Fitting a nanobody to the helices and loop of GL23466

The site on GL23466, a protein from Sophophora flies, poses a mixed chemical problem. Part of it is helical, with charged and polar side chains set right beside greasy ones. The rest is loop, where methionines and a proline lie among exposed backbone groups. A binder has to cover nonpolar surface without stripping water from polar atoms and leaving them unpaired.

The target sequence is: MSSTNLDYENISQRREKLPQDVCRLIMQGRQAKGLSQKDLASKICEKPQVIGDYEAGRGIPKDQVLAKIERIIGIKLRGKNRGMPLETMGKKK

The starting nanobody is: QLQLVESGGGLVQPGGSLRLSCEASGFTFSGISMAWYRQAPGKQRELVAFINFIDQAFYADSVKGRFTISRDNAKNTVYLQMNSLRPEDTAIYYCAKIKNGLGSGGLLYWGKGTPVTVSS

Predicted structure:
């Protein structure tokens, strides 16, 4: 969360926020996996605050972090088909 | 007990429209991803449309612009509105619950399907 009173920090934090649909995908995708924010952060080797920030749309997202989240929750978070399953759905047939 | 029941299929002329319904029982729809698949004779089952747990809709290229997936969580029903139907849309259409979790509830269920025939 951009909570400081310094205008320079606030300006930086507003440049490229995550879209709200991506924030919802991360949060609800994590919950669908039964993971706490701490659990997801641990699985992608990040501090727990990073997941909280991403779910709230705080700060500027990093592609490397999004890619790691995608692999855990199984949902594309970037690119043309974001919101689609990252892998093939269910059983083939 | 969990069930998915498809309906609304039938015989229709090219250019016609059909609305498929899939009613679920035994689970709540909210927070769940759902899909429509189809299988034509001699072909593998293919994804037609997908609606994720935040209600974003996605379509196979072959049906984009002609088909619309939607759902009504209060009725536990997912729909497929099929417009401008073509003979190549002929298939059995299946409703599916999409697996979305490691271990705790990622069950994939299929209905029995509803046949759609598009022919002159």
């Amino acid at each position: 969360m951009s909570s400081t009173n310094l205008d320079y920090e606030n300006i930086s934090q507003r440049r490229e926020k995550l879209p709200q649909d991506v924030c919802r995908l991360i949060m609800q995708g994590r919950q669908a996996k039964g993971l706490s924010q701490k659990d997801l952060a641990s699985k992608i080797c990040e501090k727990p605050q990073v997941i909280g920030d991403y779910e709230a749309g705080r700060g500027i997202p990093k592609d490397q972090v999004l890619a790691k989240i995608e692999r855990i929750i199984g949902i594309k978070l970037r690119g043309k088909n974001r919101g689609m399953p990252l892998e093939t759905m269910g059983k083939k047939k | 007990q969990l069930q998915l029941v498809e309906s609304g299929g039938g015989l229709v002329q090219p250019g016609g429209s059909l609305r498929l319904s899939c009613e679920a029982s035994g689970f709540t729809f909210s927070g769940i991803s759902m899909a429509w698949y189809r299988q034509a004779p001699g072909k593998q089952r293919e994804l037609v449309a997908f609606i994720n747990f935040i209600d974003q809709a996605f379509y196979a290229d072959s049906v984009k612009g002609r088909f619309t997936i939607s759902r009504d969580n209060a009725k536990n029903t997912v729909y497929l509105q099929m417009n401008s139907l073509r003979p190549e849309d002929t298939a059995i259409y299946y409703c599916a619950k999409i697996k979305n979790g490691l271990g705790s509830g990622g069950l994939l269920y299929w209905g029995k399907g509803t046949p759609v025939t598009v022919s002159s």

Residues are numbered sequentially along each chain, not by an antibody scheme. All structures and outcomes here are computed predictions, plausible but untested by experiment.

In the starting model, the nanobody relies mainly on its second binding loop, CDR2. Its Phe53 and Ile54 lie against a target helix, where its Gln56 hydrogen bonds to target Asp21. Its Phe50, Asn52 and Phe58 meet the target loop from Gly83 to Pro85, and framework Leu47 rests on target Met89. Each mutant is made from the best design so far, which we will call the working design.

Phe53→Gly is predicted to make no real difference to binding. The CDR2 ring covers target Leu25, Gln28, Gly29 and Ile75, whereas glycine only grazes Gln28. The nanobody also shifts, and the backbone of its Asn100 gains a hydrogen bond to target Lys33, which may offset the lost packing. The working design keeps Phe53.

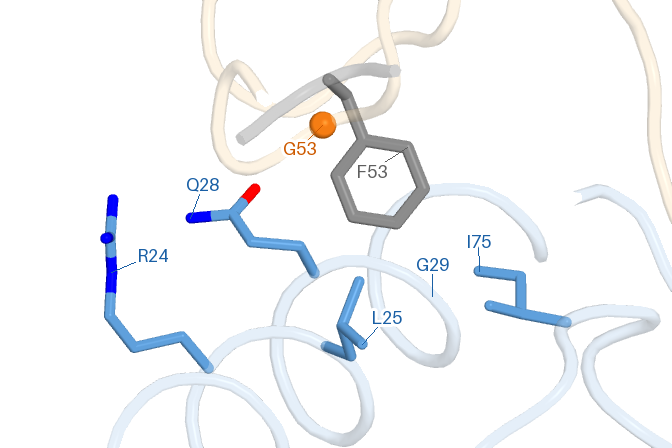
Phe53→Gly beside target Leu25, Gln28, Gly29 and Ile75, with the old side chain in gray, the new residue in orange and target residues in blue. These views use one predicted model apiece and draw its polar contacts as dashes; only those that persist from model to model count as bonds in the text.

The predicted outcome of Ile54→Met/Gly101→Ile for engagement of the target is a large loss. Ile54 sits among target Asp21, Arg24, Leu25 and Gln28, while Gly101, in the third binding loop, CDR3, has no lasting contact. The mutant cannot be placed reliably on the target. Flexible methionine may fit the helix poorly, or CDR3 may need glycine's freedom, and the pair cannot tell us which. Neither mutation is kept.

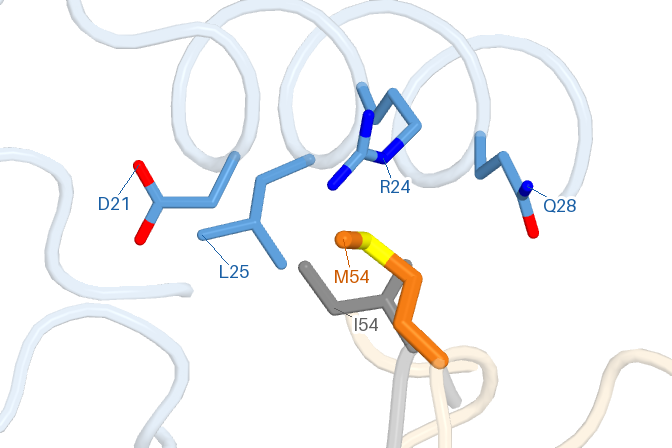
Ile54→Met among target Asp21, Arg24, Leu25 and Gln28.

Versus the working design, Ile54→Asp is predicted to bind far worse. This mutation alone leaves the model without a convincing complex. The likely reason is that aspartate removes a nonpolar contact with target Leu25 and brings a negative charge close to target Asp21. Isoleucine stays.

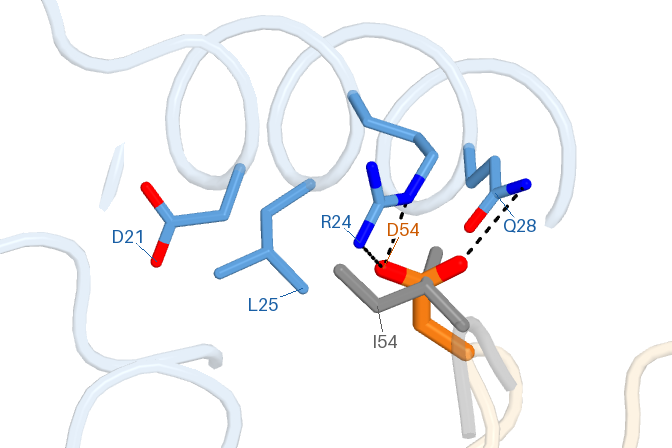
Ile54→Asp with target Asp21, Arg24, Leu25 and Gln28.

Incorporating Leu107→Glu is not expected to alter affinity appreciably. Neither side chain makes a consistent contact with the target from this CDR3 position, which probably explains why exchanging a greasy group for a charge matters so little. The mutation is not carried forward.

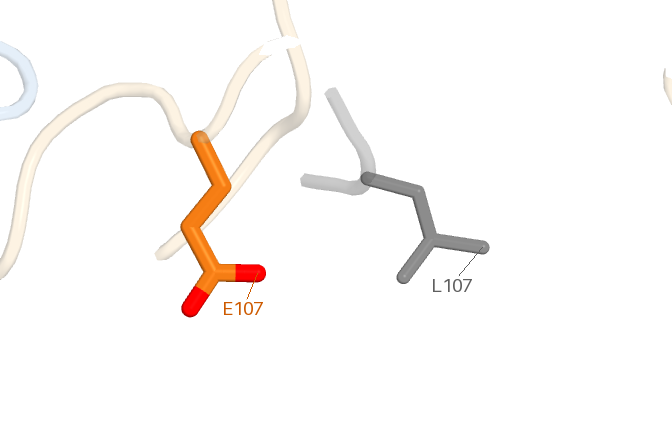
Leu107→Glu, with the old binder laid onto the new pose and no target residue close enough to draw.

Next to the working design, the Phe53→Met/Phe58→Tyr mutant is modelled as binding worse. Of the original CDR2 rings, Phe53 faces the target helix and Phe58 lies on target Gly83 and Met84. Replacing one with a flexible chain and adding a hydroxyl to the other leaves the docking uncertain, so there are no new contacts to show which is responsible. Both are dropped.

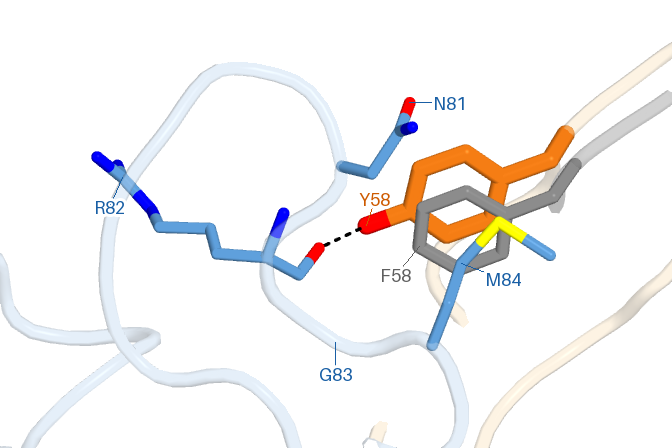
Phe58→Tyr beside target Asn81, Arg82, Gly83 and Met84.

Phe50→Trp/Phe58→Leu is expected to impair binding severely. Phe50 presses on target Met84 and Pro85, so together with Phe58 it flanks that methionine, and aromatic rings generally pair well with sulfur-containing side chains. Enlarging one ring while removing the other may spoil this fit, though no dependable arrangement emerges to inspect. Both phenylalanines remain.

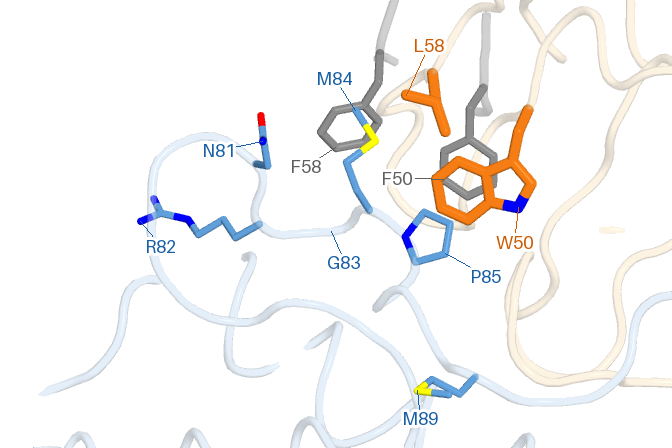
Phe50→Trp/Phe58→Leu along target Asn81 to Pro85, with target Met89.

For Phe58→Asn/Leu108→Ile, the computed outcome is a large loss of binding. A small polar amide replaces the ring on target Gly83 and Met84, and the nanobody no longer settles into a trustworthy position. Leu108 in CDR3 has no regular contact beforehand, so suspicion falls on position 58, although the pair does not isolate it. The mutant is set aside.

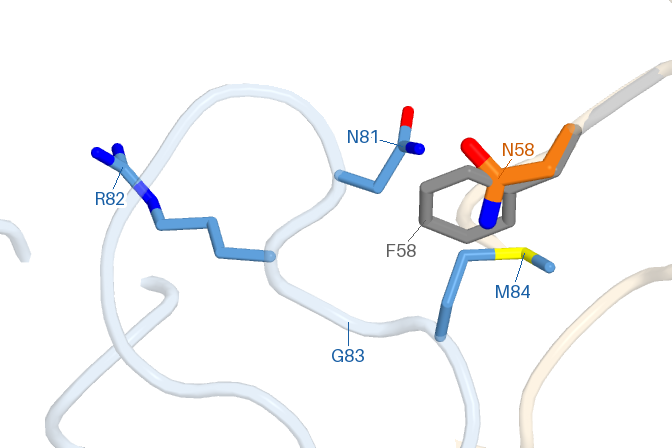
Phe58→Asn near target Asn81 to Met84, with the mutant laid onto the earlier design's pose.

Compared with the working design, Ile98→Gln/Ser104→Thr is predicted to bind about equally well. Neither original CDR3 residue holds on to the target. In the mutant the nanobody moves, Gln98 brushes target Pro85 and Thr104 rests against target Gly74. These added contacts bring no clear net benefit, and the working design is unchanged.

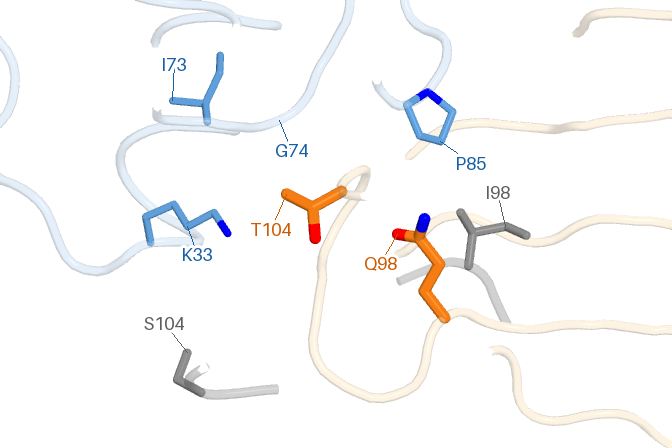
Ile98→Gln/Ser104→Thr near target Lys33, Ile73, Gly74 and Pro85, with the old binder laid onto the new pose.

Incorporating Asn100→Thr/Ser104→Gly is expected to boost affinity. In CDR3, Asn100 only skims target Lys33. Thr100 hydrogen bonds to that lysine through its backbone, bonds to the backbone of target Ile73 through its side chain, and nestles against target Gly74 and Pro85. With a hydroxyl beside a methyl group, threonine seems well suited to this mix of polar backbone and nonpolar surface.

The nanobody also repositions. Its framework Tyr37 gains a hydrogen bond to the backbone of target Met89, and the backbone of its Leu102 bonds to target Lys33 and to the backbone of target Ile72. Gly104 has no stable contact but may help the loop bend, so the credit belongs to the pair. This mutant becomes the working design.

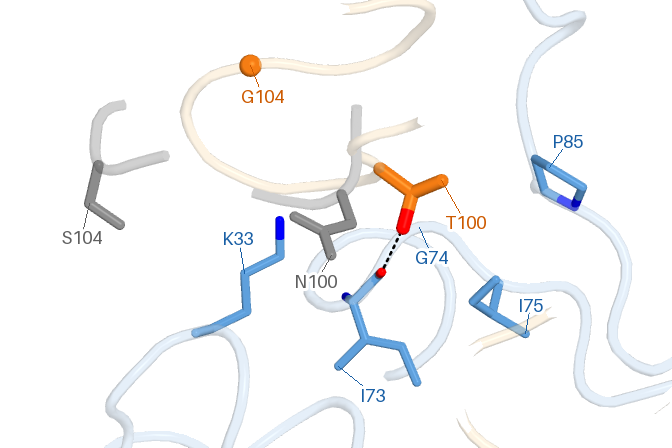
Asn100→Thr/Ser104→Gly near target Lys33, Ile73, Gly74 and Pro85, with the old binder laid onto the new pose.

Next to this working design, the Phe53→Gln mutant is predicted to bind worse. Glutamine loses the ring's contact with target Leu25 and only just reaches Gln28, Gly29 and Ile75. Farther away, target Met89 loses its hydrogen bond with binder Tyr37 and its packing with binder Phe50 and Ile98. Since glycine was tolerated here in the starting design, the cost may come from the polar amide or the disturbed seating more than from the missing ring. Glutamine is not kept.

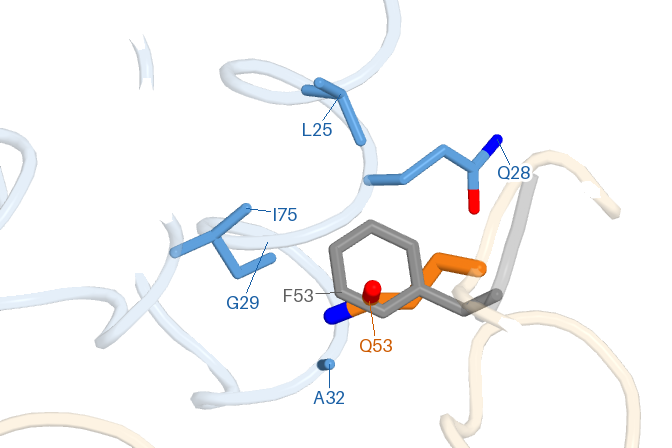
Phe53→Gln beside target Leu25, Gln28, Gly29, Ala32 and Ile75.

Phe53→Leu/Gly106→Val is predicted to improve binding. Leucine maintains contact with target Gln28 and Ile75 using a smaller nonpolar side chain, and Val106 in CDR3 lightly meets target Pro85 and Glu87, where glycine had no firm partner. Binder Leu102 gives up its bonds to target Lys33 and Ile72, while the Thr100 side chain and Gly101 backbone gain bonds to that lysine. The rearranged CDR3 may sit more comfortably, but either mutation could be the cause. Both enter the working design.

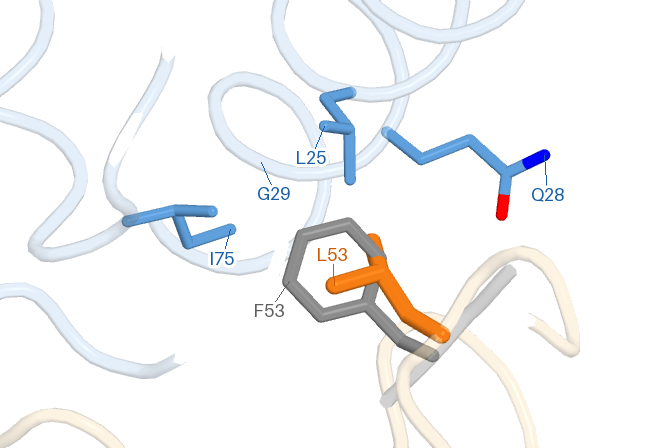
Phe53→Leu beside target Leu25, Gln28, Gly29 and Ile75.

The modelled outcome of Ile54→His is a steep loss of binding. Isoleucine is seated among target Asp21, Arg24, Leu25 and Gln28, but with histidine there is no credible docking. Histidine is flat, fairly polar and usually uncharged, so the trouble with aspartate may have gone beyond its charge. This spot appears to prefer a compact, branched hydrocarbon, and Ile54 is retained.

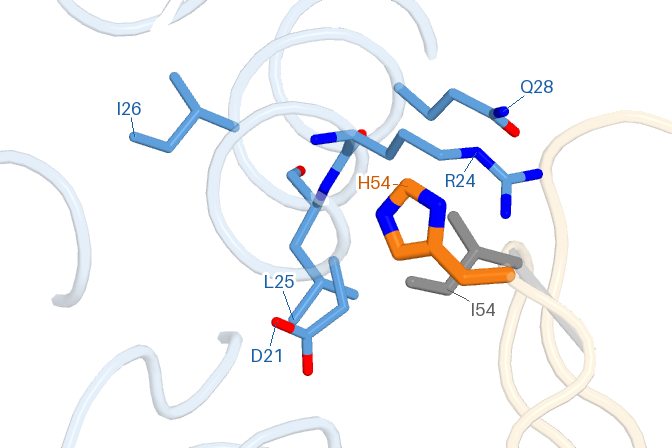
Ile54→His near target Asp21, Arg24, Leu25 and Gln28, with the mutant laid onto the earlier design's pose.

Versus the working design, Gly104→Glu/Gly105→Asn is expected to bind about as well. Both CDR3 glycines make glancing contact with target Glu87. Glu104 does the same, perhaps too loosely for the like charges to matter, while Asn105 leans on target Lys93. Binder Leu102 regains contact with target Ile72, but binder Gly101 loses its bond to target Lys33. The changes seem to cancel, and the glycines stay.

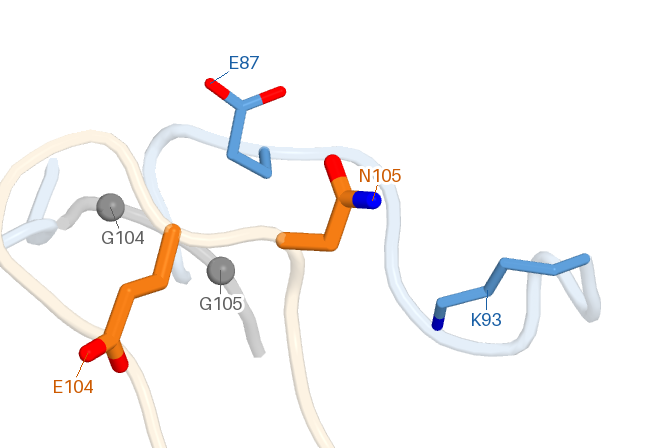
Gly104→Glu/Gly105→Asn with target Glu87 and Lys93.

Incorporating Ile54→Tyr/Leu108→Asp is predicted to reduce affinity sharply. Tyrosine brings a bulky ring to isoleucine's place on the target helix, and aspartate replaces a leucine that by now lies against target Lys91. The model finds no secure placement. Earlier results make position 54 the likelier culprit, though position 108 may contribute. Neither is adopted.

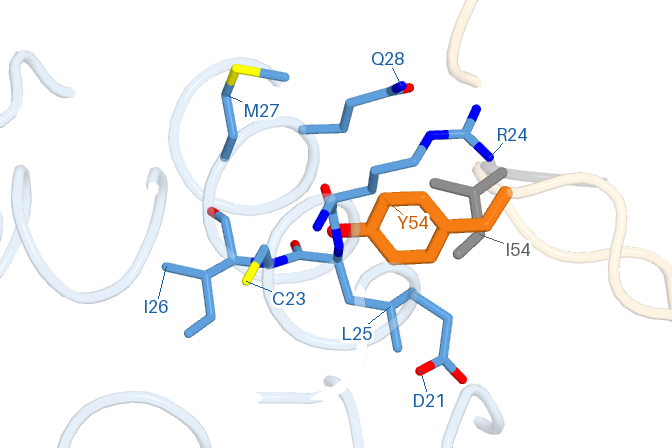
Ile54→Tyr near target Asp21 and Cys23 to Gln28, with the mutant laid onto the earlier design's pose.

Next to the working design, the Ile98→Val mutant is computed to bind better. This CDR3 residue touches target Met89 both before and after losing a carbon, and framework Tyr37 now packs against the same methionine. A reasonable inference is that the shorter side chain gives Met89 room to settle among its neighbors. Val98 joins the working design.

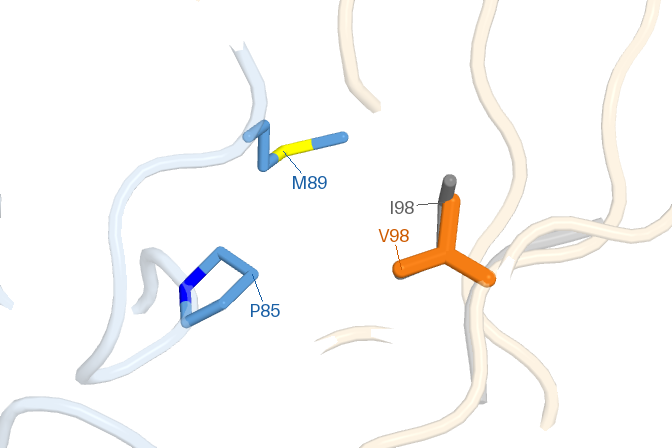
Ile98→Val beside target Pro85 and Met89.

Phe58→Trp/Thr100→Tyr is expected to impair binding. Phe58 now runs along the target from Asn81 to Met84, whereas the larger tryptophan meets only Gly83 and Met84. Tyr100 keeps the backbone bond to target Lys33 and covers target Gly74, Ile75 and Pro85, but lacks threonine's side-chain bonds to Lys33 and Ile73. Either loss could explain the result, and both mutations are discarded.

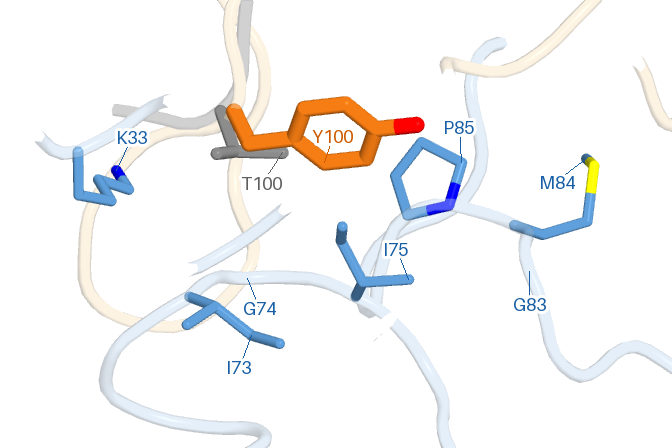
Thr100→Tyr among target Lys33, Ile73 to Ile75 and Gly83 to Pro85.

The predicted result of Phe50→Val is a large loss of binding. The ring spans target Met84, Pro85 and Met89, and valine reaches only the proline. Binder Tyr37, Leu47 and Val98 also lose their packing with Met89, with Leu47 moving to target Thr88 and Val98 to target Pro85. Phe50 therefore seems to organize the whole nonpolar cluster, and it stays.

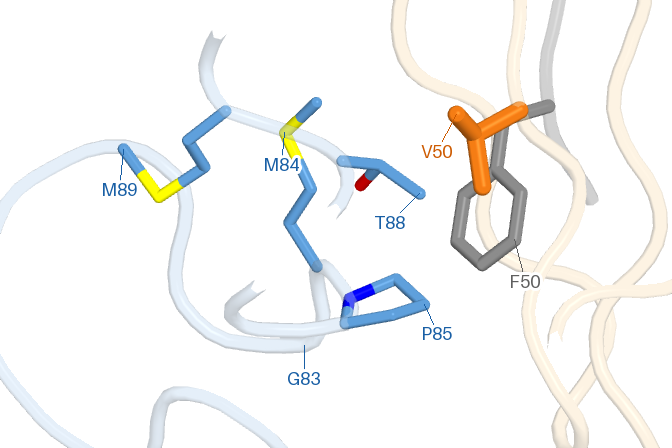
Phe50→Val with target Met84, Pro85, Thr88 and Met89.

Against the working design, Asn52→Ser/Phe58→Tyr is modelled as binding worse. Serine still touches target Gly83 but loses asparagine's hydrogen bond to its backbone, presumably for lack of reach. Tyr58 gains a bond to the backbone of target Arg82 while leaving Gly83, and binder Ile54 slips off target Gln28. The new bond apparently does not repay these losses, though the two mutations cannot be judged separately. Neither is kept.

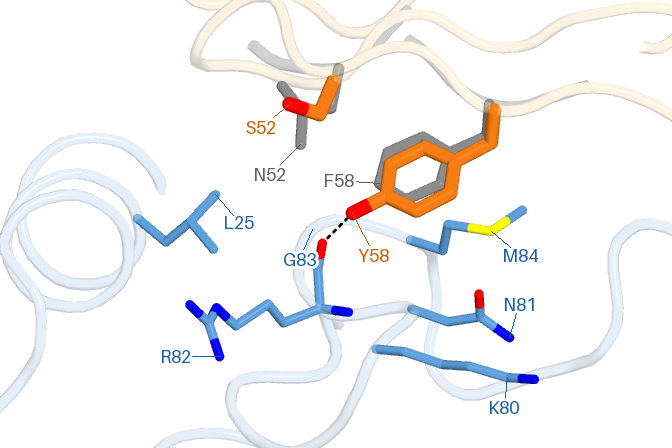
Asn52→Ser/Phe58→Tyr near target Leu25 and Lys80 to Met84.

The best design overall carries Phe53→Leu/Ile98→Val/Asn100→Thr/Ser104→Gly/Gly106→Val. It is predicted to bind far better than the starting nanobody, and its interface is modelled with confidence.

Its sequence is: QLQLVESGGGLVQPGGSLRLSCEASGFTFSGISMAWYRQAPGKQRELVAFINLIDQAFYADSVKGRFTISRDNAKNTVYLQMNSLRPEDTAIYYCAKVKTGLGGGVLLYWGKGTPVTVSS

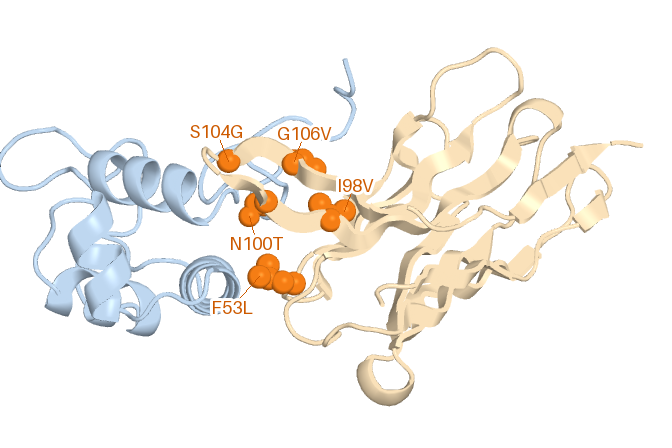
The whole final complex, with the target in pale blue, the binder in pale orange and the side chains that differ from the start as orange spheres.

On the target helix, the predictions favor compact, branched, nonpolar side chains. Binder Ile54 is the clearest case, since every mutant that replaces it is predicted to fare far worse, and nearby Gln56 supplies a polar partner for target Asp21. Binder position 53 is more forgiving: leucine is part of a favorable pair, while glutamine is disfavored.

Along the target loop, they favor binder Phe50 and Phe58 flanking target Met84, with binder Asn52 bonding to the backbone of target Gly83, although the evidence for positions 52 and 58 comes only from double mutants. Target Met89 is best accommodated by binder Tyr37, Leu47 and Phe50 together with a small nonpolar residue, valine, at 98.

In CDR3, they favor a small hydrogen-bonding threonine at 100 for target Lys33 and the Ile73 backbone, accompanied by Gly104 and Val106. Charge appears tolerable at the loosely engaged binder positions 104 and 107. The changes to avoid, according to these predictions, are polar or bulky residues at 54, a small side chain at 50 and, less certainly, any replacement of Phe58 or a loss of the side-chain hydrogen bonds at 52 and 100.